Mutations in a minibinder against a DUF177 domain-containing protein

This site on a DUF177 domain-containing protein from Acidobacteriota posed a mixed chemical problem: a binder had to accommodate exposed backbone groups, hydrophobic leucines and many charged side chains, mostly acidic. All structures and binding outcomes below came from computation, and none was measured.

Target sequence: MLRIALELADTEPVDFRQELSLPEGVGGEDVLAWEPVYFAGRLKKSGSGYAVVGTVSGRGHLRCVRCLGEFEFAFEERFSVQMLPLALAPQEEEVQLTRKDLDVRFYSEPVLDLLELACEQVELALPVKPLCREDCLGLCPRCGADLNQGACGCPPEVDERWHKLLDFRPVS

Starting binder, 68 residues: QRRFVLRYKRSENKFIFARNGELSPDGEDLPEISDEEEVDEFVEEHFPEEPERREGRKLRRLMLRLLR

Folding the sequences together gives this model.
């Protein structure tokens, strides 16, 4: 069950636990693939709407921004979202955004879409700069070799300057 | 601590922001944010590092929903 009618929580909380396959593209170009994601939580009536609290966990295969190598990224995150009817959304000509607005979702269809919510929470779990390890040495700026595998043997930057001098020859 | 105010102008489908507690936009042109590229630039400028980056991602999502 991937969609839960919100009204099911009107009399008592609704627990959910799902193993989800994420669609392609979640998390952007640095994400190569997702393993199945475990998504669990509780939907309950809260104020004029509903609250959803829970956890999202799983593993993904990301591309390191320094060496471009694939590495495994594991995550487990708690989340809390307030769902309010769209009719309660601010209608003023100018609306000032506050921190509380960041975890509020306005709905027109009274349904909790588990896959949609999970994708959002997974994207929030991603690191800002995916690195295969904290001390990743990256690629040699001259030849592109993975420096984590050892020195590439390329000469220092100064040697590139000498190559330009050798290209400068007298006209014959 | 945020040091800016962010407001959505519904009829113009744009955001405006002011820094350091600017009280009135009268007579001044405030920076505007009206498309995804400008949202991304705003978020990168104001939420550049962890843990602030998660809050920035939430804000980006909210702003893009309002613009569409």
């Amino acid at each position: 069950m991937l969609r839960i009618a919100l009204e099911l929580a009107d009399t008592e909380p609704v627990d959910f636990r799902q193993e989800l396959s994420l669609p392609e593209g979640v998390g952007g170009e640095d994400v190569l693939a997702w393993e199945p994601v475990y998504f669990a939580g509780r939907l309950k009536k809260s104020g004029s709407g509903y609250a959803v609290v829970g956890t999202v966990s799983g593993r993904g295969h990301l591309r390191c921004v320094r060496c471009l190598g694939e590495f495994e990224f594991a995550f487990e995150e708690r989340f809390s979202v307030q769902m309010l009817p769209l009719a309660l959304a601010p209608q003023e000509e100018e609306v000032q955004l506050t921190r509380k607005d960041l975890d509020v979702r306005f709905y027109s269809e009274p349904v909790l879409d588990l896959l949609e919510l999970a994708c959002e929470q997974v994207e929030l779990a991603l690191p800002v700069k995916p690195l295969c390890r904290e001390d990743c040495l990256g690629l040699c700026p001259r030849c592109g070799a993975d420096l984590n595998q050892g020195a590439c043997g390329c000469p220092p930057e100064v040697d590139e300057r000498w190559h330009k001098l050798l290209d400068f020859r007298p006209v014959s | 601590q945020r040091r800016f105010v962010l407001r959505y102008k519904r009829s113009e489908n744009k955001f405006i922001f002011a820094r350091n507690g600017e009280l009135s936009p009268d007579g001044e042109d405030l920076p505007e944010i009206s498309d995804e590229e400008e949202v991304d630039e705003f978020v990168e400028e104001h939420f550049p590092e962890e843990p602030e980056r998660r809050e920035g991602r939430k804000l980006r999502r909210l702003m893009l929903r309002l613009l569409r």

Each mutant was compared with the reference, the best design up to that point, initially the starting binder. Mutated residues were always the binder's, and the residues they contacted were the target's.

1. The first mutant had lysine in place of Tyr8, threonine in place of Arg54, valine in place of Arg57 and phenylalanine in place of Leu66. Tyr8 had paired with the target's Val95 backbone, Arg54 had formed a salt bridge with Glu77, and Arg57 and Leu66 had touched Leu124 and Leu97, respectively. Computed binding fell sharply. No reliable pose emerged, leaving the cause unresolved.

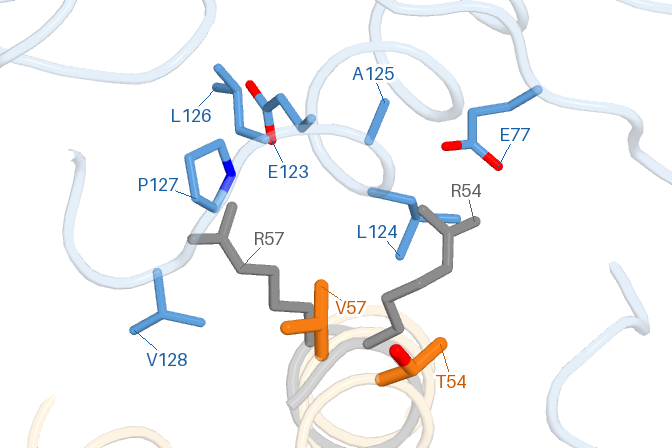
Valine in place of Arg57 and threonine in place of Arg54 near target Glu77 and Leu124, with old side chains gray, new ones orange and target residues blue. These views use one predicted model apiece and draw its polar contacts as dashes; the description keeps to bonds found in a majority of the models.

2. Alanine stood in place of Gln1, histidine in place of Arg7 and isoleucine in place of Arg57. Gln1 had grazed target Arg99, while Arg7, on the first strand, had engaged Glu94 and Gln96. The mutant greatly underperformed in silico. His7 hydrogen-bonded to Glu94 without the salt bridge, and Ile57 touched Leu124 and Val128. Removing two positive charges beside an acidic surface probably hurt.

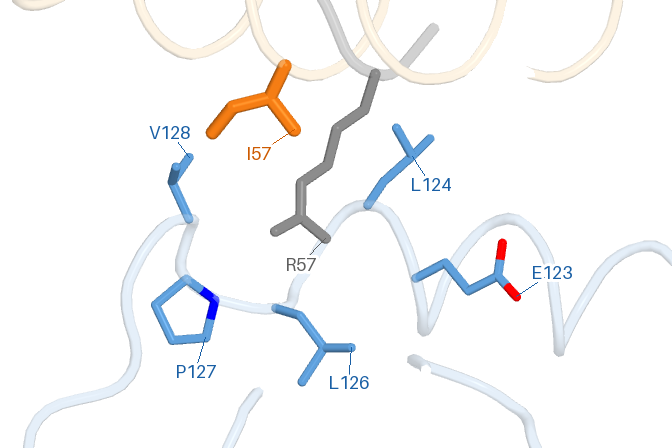
Isoleucine in place of Arg57, near target Leu124 and Val128.

3. This mutant combined threonine in place of Val5, leucine in place of Arg7, histidine in place of Arg57 and tyrosine in place of Arg65. Val5 had rested on target Gln96, and Arg65 had paired with Glu120. Computed binding went far down. His57 reached the Leu126 backbone, but the salt bridges from positions 7 and 65 vanished, a plausible cost.

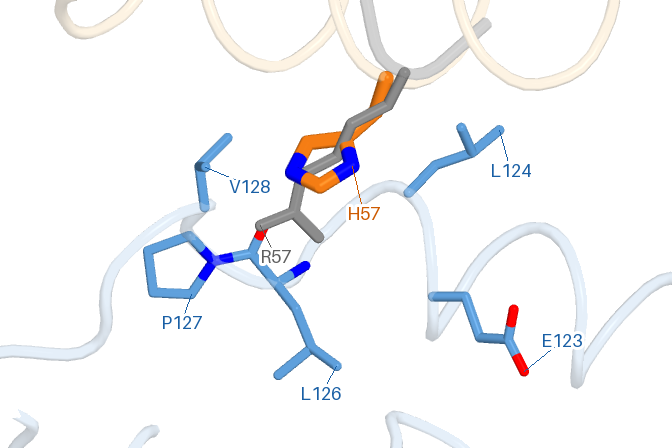
Histidine in place of Arg57, near target Leu124 and Leu126.

4. Proline went in place of Leu23, methionine in place of Leu59 and phenylalanine in place of Arg61. Leu23 had lacked a steady partner, Leu59 had touched target Leu102, and Arg61 had paired with Glu120. Computed binding was essentially unchanged. Met59 retained Leu102 and Phe61 lay against Glu120 and Leu124, suggesting that position 61 could do without its charge.

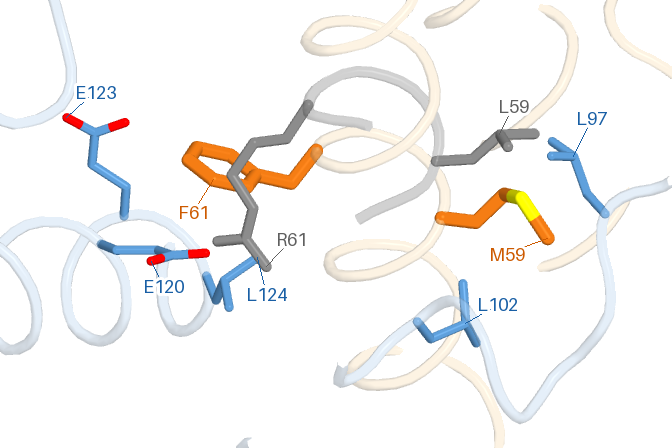
Phenylalanine in place of Arg61 and methionine in place of Leu59, near target Glu120 and Leu102.

5. The mutations were proline in place of Phe15, valine in place of Arg57 and alanine in place of Leu66. Phe15 and Leu66 had both covered target Leu97. In silico, the mutant underperformed badly and could not be placed with confidence. Proline, lacking an amide hydrogen, may have disrupted the second strand.

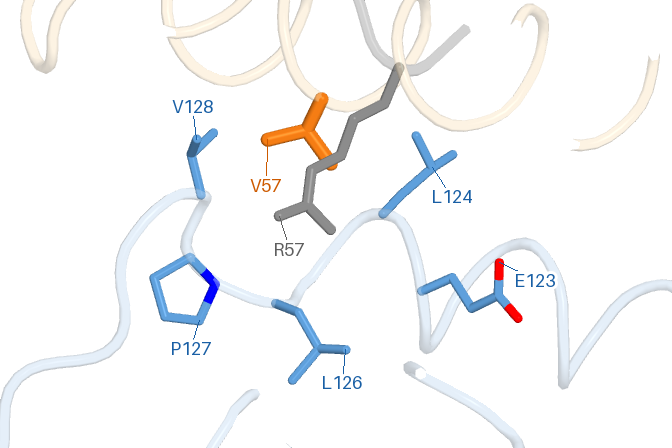
Valine in place of Arg57, near target Leu124.

6. Lysine was introduced in place of Ala18, proline in place of Leu23 and glutamate in place of Gly27. None of these strand and loop residues had steadily touched the target. Computed binding went up, and this mutant became the reference. The only new encounter, Glu27 near the like-charged target Glu94, did not explain the gain.

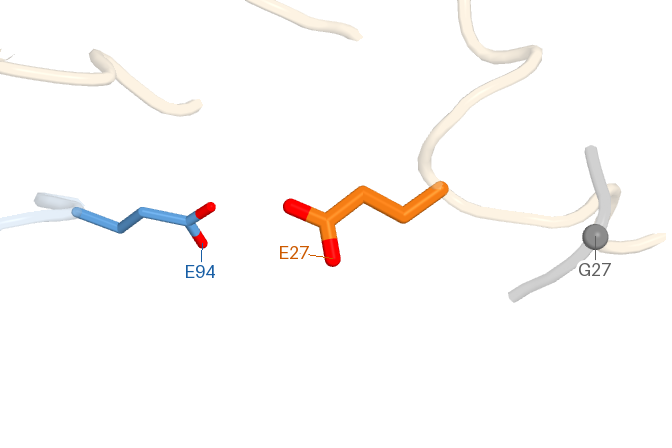
Glutamate in place of Gly27 near target Glu94, with the old binder superposed on the new pose.

7. This mutant carried phenylalanine in place of Arg10, alanine in place of Glu44 and lysine in place of both Arg53 and Arg57. In the new reference, Arg10 had hydrogen-bonded to the target backbone at Pro90 and Glu92, and Arg57 at Glu123, Leu126 and Pro127. Glu44 had grazed Lys129, and Arg53 had touched Val128. Computed binding dropped steeply. Phe10 lost both of those bonds and Lys57 lost Pro127, suggesting that arginine's several donors suited these clustered carbonyls.

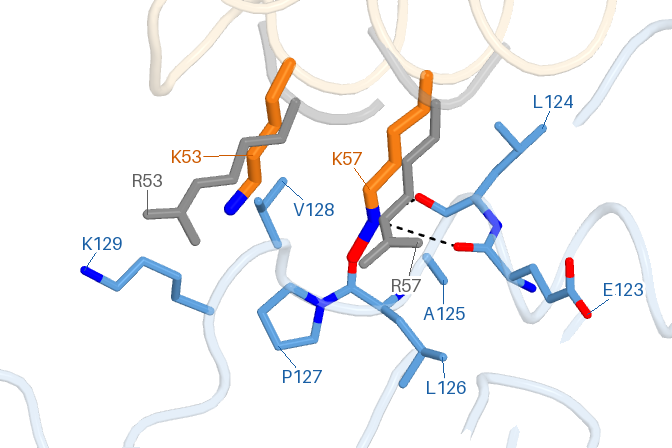
Lysine in place of Arg57 and Arg53, beside the target segment from Glu123 to Lys129.

8. Tyrosine stood in place of Glu44, methionine in place of Arg54 and phenylalanine in place of Lys58. Arg54 had touched target Leu124, while Lys58 had lain against Leu102 and Leu124 and paired with Asp103. The mutant heavily underperformed in silico. Its pose was uncertain, but phenylalanine presumably could not match lysine's flexible stem and charged tip.

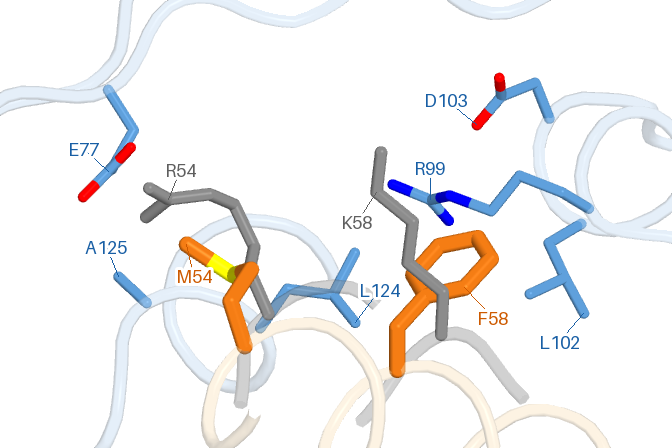
Phenylalanine in place of Lys58 and methionine in place of Arg54, near target Asp103 and Leu124.

9. The mutations were glutamine in place of Arg10, glutamate in place of Arg53, aspartate in place of Lys58 and lysine in place of Arg61. Their target partners had included Glu92, Val128, Asp103 and Glu123, respectively. Computed binding went down sharply, with no dependable pose. The large shift toward negative charge probably clashed with the acidic site.

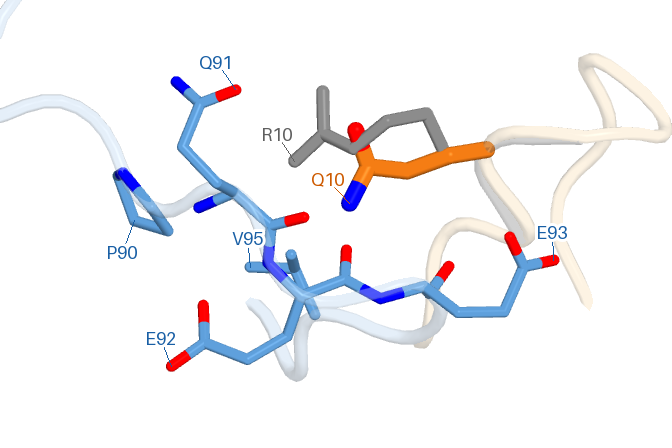
Glutamine in place of Arg10 near target Pro90 to Glu93, with the mutant superposed on the earlier pose.

10. Asparagine went in place of Arg10, tryptophan in place of Arg54 and lysine in place of Arg57. Arg10 and Arg57 had gripped the target backbone, and Arg54 had touched Leu124. A large fall in computed binding followed. Asn10 kept only backbone pairing with Glu93, Trp54 found no steady partner, and Lys57 again missed Pro127, consistent with a preference for arginine's reach and donors.

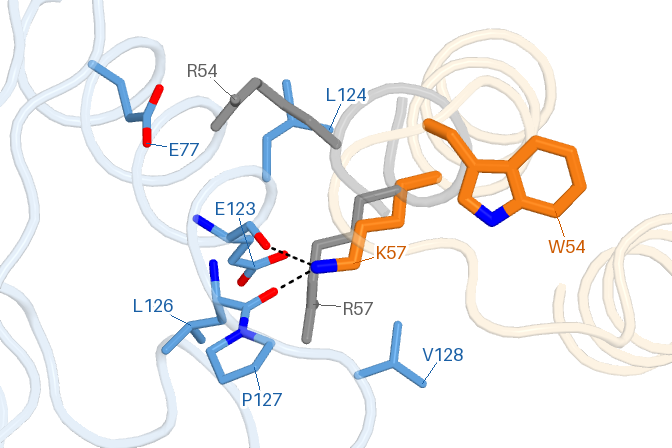
Lysine in place of Arg57 and tryptophan in place of Arg54, near target Glu77, Leu124 and Pro127.

11. This mutant had tryptophan in place of Phe4, methionine in place of Phe42 and isoleucine in place of Leu59. Only Leu59 had made steady contact, with target Leu102. It performed about as well as the reference in silico. Trp4 covered Thr98, Arg99 and Leu102, but binder Phe15 and Leu66 left target Leu97, possibly offsetting that packing.

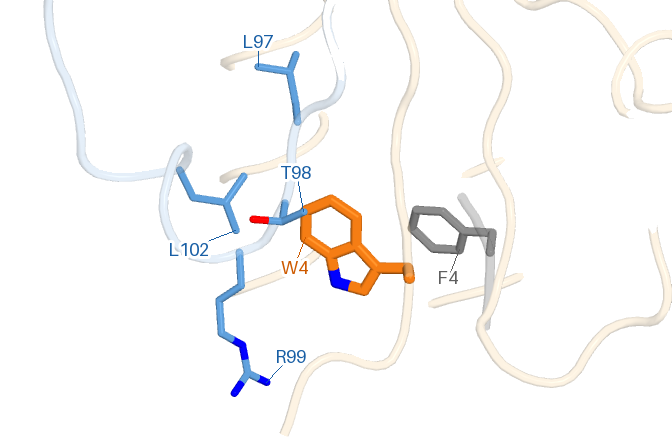
Tryptophan in place of Phe4, near target Thr98, Arg99 and Leu102.

12. Leucine stood in place of Arg7, asparagine in place of Tyr8, glutamine in place of Glu55 and phenylalanine in place of Arg57. Arg7 and Glu55 had formed salt bridges with target Glu94 and Arg99, and the other two had bonded to target backbone. Computed binding plunged. No trustworthy pose remained, perhaps because strand and helix contacts were weakened together.

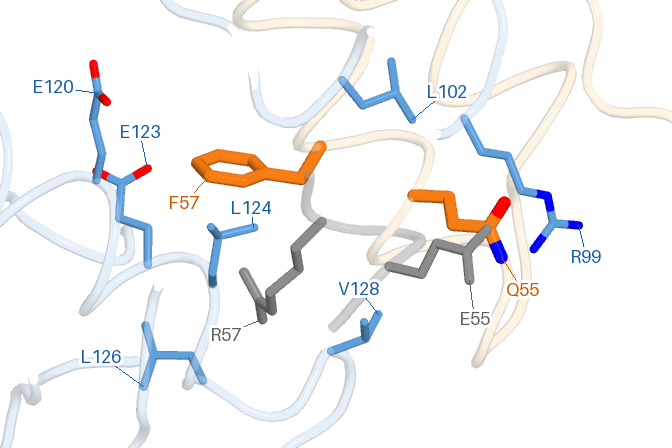
Phenylalanine in place of Arg57 and glutamine in place of Glu55, near target Leu124 and Arg99.

13. The mutant combined asparagine in place of Arg3, tryptophan in place of Phe4, proline in place of Asp26 and methionine in place of Phe42. Arg3 had sat near the like-charged target Arg99, and the others had lacked steady contacts. It outperformed the reference in silico and replaced it. Asn3 hydrogen-bonded to Arg99, and Trp4 packed as in mutant 11. Since that mutant had also carried Met42 without gaining, relief of repulsion was a plausible difference, although Pro26 or retaining Leu59 could have contributed.

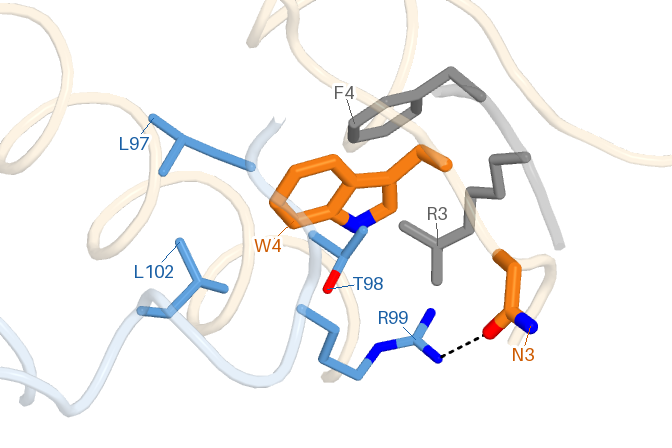
Tryptophan in place of Phe4 and asparagine in place of Arg3 near target Arg99, with the old binder superposed on the new pose.

14. Histidine went in place of Arg7, tryptophan in place of Arg53 and phenylalanine in place of Leu62. Arg7 had hydrogen-bonded to target Gln96, Arg53 had brushed Val128, and Leu62 had lightly touched Leu97, Asp101 and Leu102. Computed binding went down. Trp53 and Phe62 added packing, which apparently did not offset losses such as the Gln96 bond.

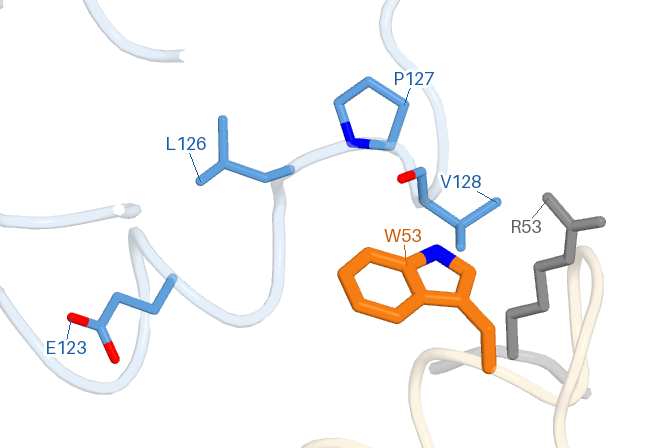
Tryptophan in place of Arg53, near target Leu126, Pro127 and Val128.

15. The second helix received glutamate in place of Pro51, aspartate in place of Glu52 and leucine in place of Arg61. Only Arg61 had steadily engaged the target, bridging Glu120 and Glu123. Computed binding rose, making this mutant the reference. Leu61 merely grazed Leu124, but binder Arg53 gained bonds to target Glu77 and the Leu124 backbone, and binder Glu50 reached target Pro127. The start of the helix may have settled more favorably.

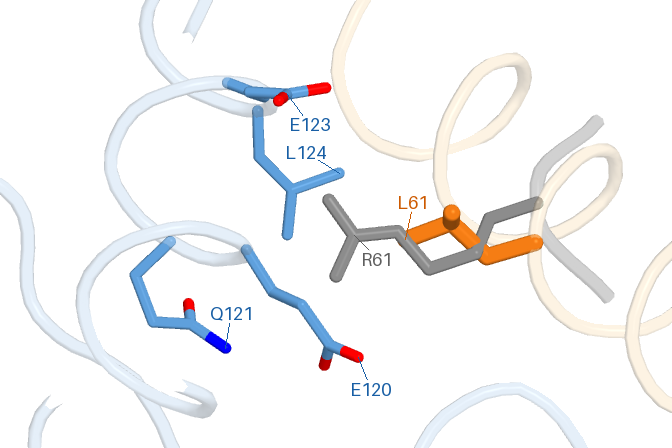
Leucine in place of Arg61, near target Glu120, Glu123 and Leu124.

16. The mutations were isoleucine in place of Asn3, aspartate in place of Glu27, lysine in place of Glu55 and phenylalanine in place of Leu61. Asn3 and Glu55 had both bonded to target Arg99, while Glu27 had neighbored Glu94 and Leu61 had grazed Leu124. The mutant underperformed by a wide margin in silico. Both bonds disappeared, and Lys55 brought a like charge to Arg99. This seemed a likelier cause than Phe61, which mutant 4 had tolerated.

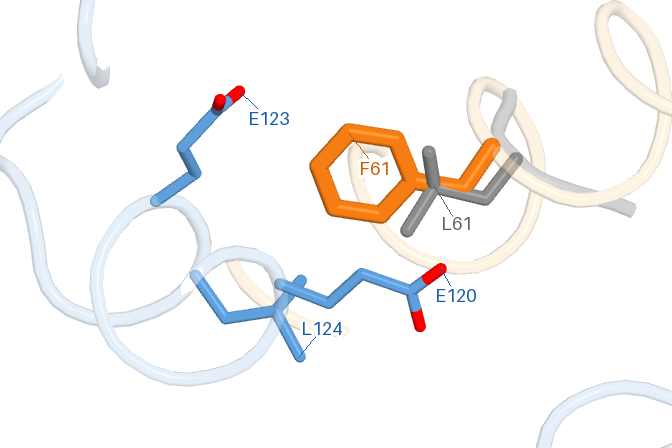
Phenylalanine in place of Leu61, near target Glu120, Glu123 and Leu124.

17. Proline stood in place of Leu6, methionine in place of Tyr8, glutamine in place of Arg10 and isoleucine in place of Leu59. The first three had paired backbone to backbone with target Leu97, Val95 and Glu93, and Leu59 had touched Leu102. Computed binding fell steeply, and no credible pose emerged. Proline may have broken the strand pairing, compounding the loss of Arg10.

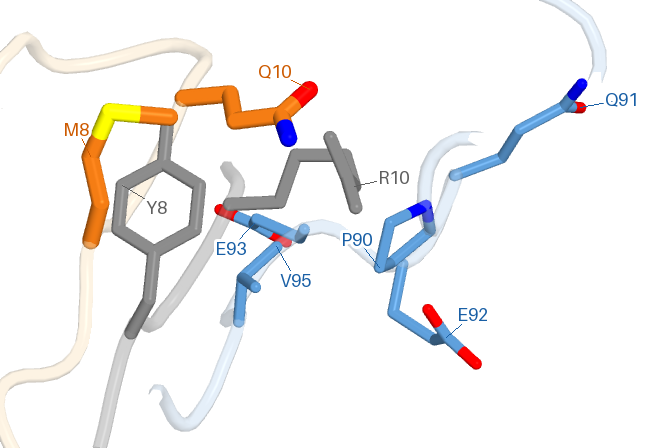
Glutamine in place of Arg10 and methionine in place of Tyr8, near target Glu93 and Val95.

The best design was mutant 15, which also carried the mutations of mutants 6 and 13. It far outperformed the starting binder in silico, and its interface was predicted with confidence.

Final sequence: QRNWVLRYKRSENKFIFKRNGEPSPPEEDLPEISDEEEVDEMVEEHFPEEEDRREGRKLRLLMLRLLR

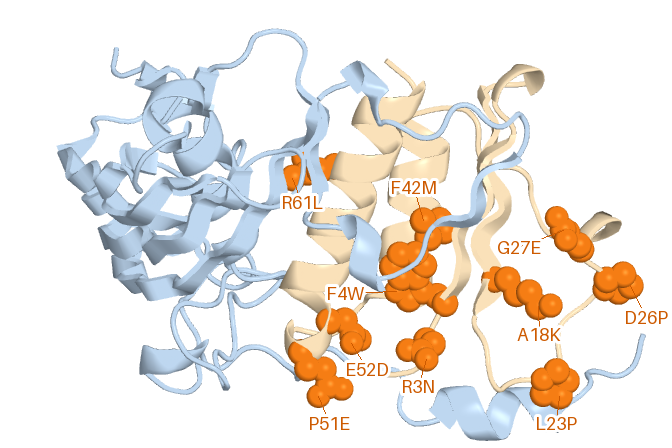
The final complex, with the target pale blue, the binder pale orange and side chains differing from the start as orange spheres.

Because mutations always came in groups, preferences at single positions remained inferences. The predictions favored a binder strand pairing through positions 6, 8 and the adjoining 10 with target Leu97, Val95 and Glu93, alongside a helix covering target Leu102 and Leu124. They favored arginine at 10 and 57 for backbone carbonyls, arginine at 53 and 54 for target Glu77, arginine at 7 for target Glu94, and lysine at 58 for target Asp103. Around target Arg99 and Leu102, the preferred set was a neutral polar residue at 3, an aromatic at 4, glutamate at 55 and a hydrophobic residue at 59. Position 61 needed no charge. The predictions disfavored proline within the strands, positive charge beside target Arg99, and replacing the backbone-binding arginines, even with lysine at 57.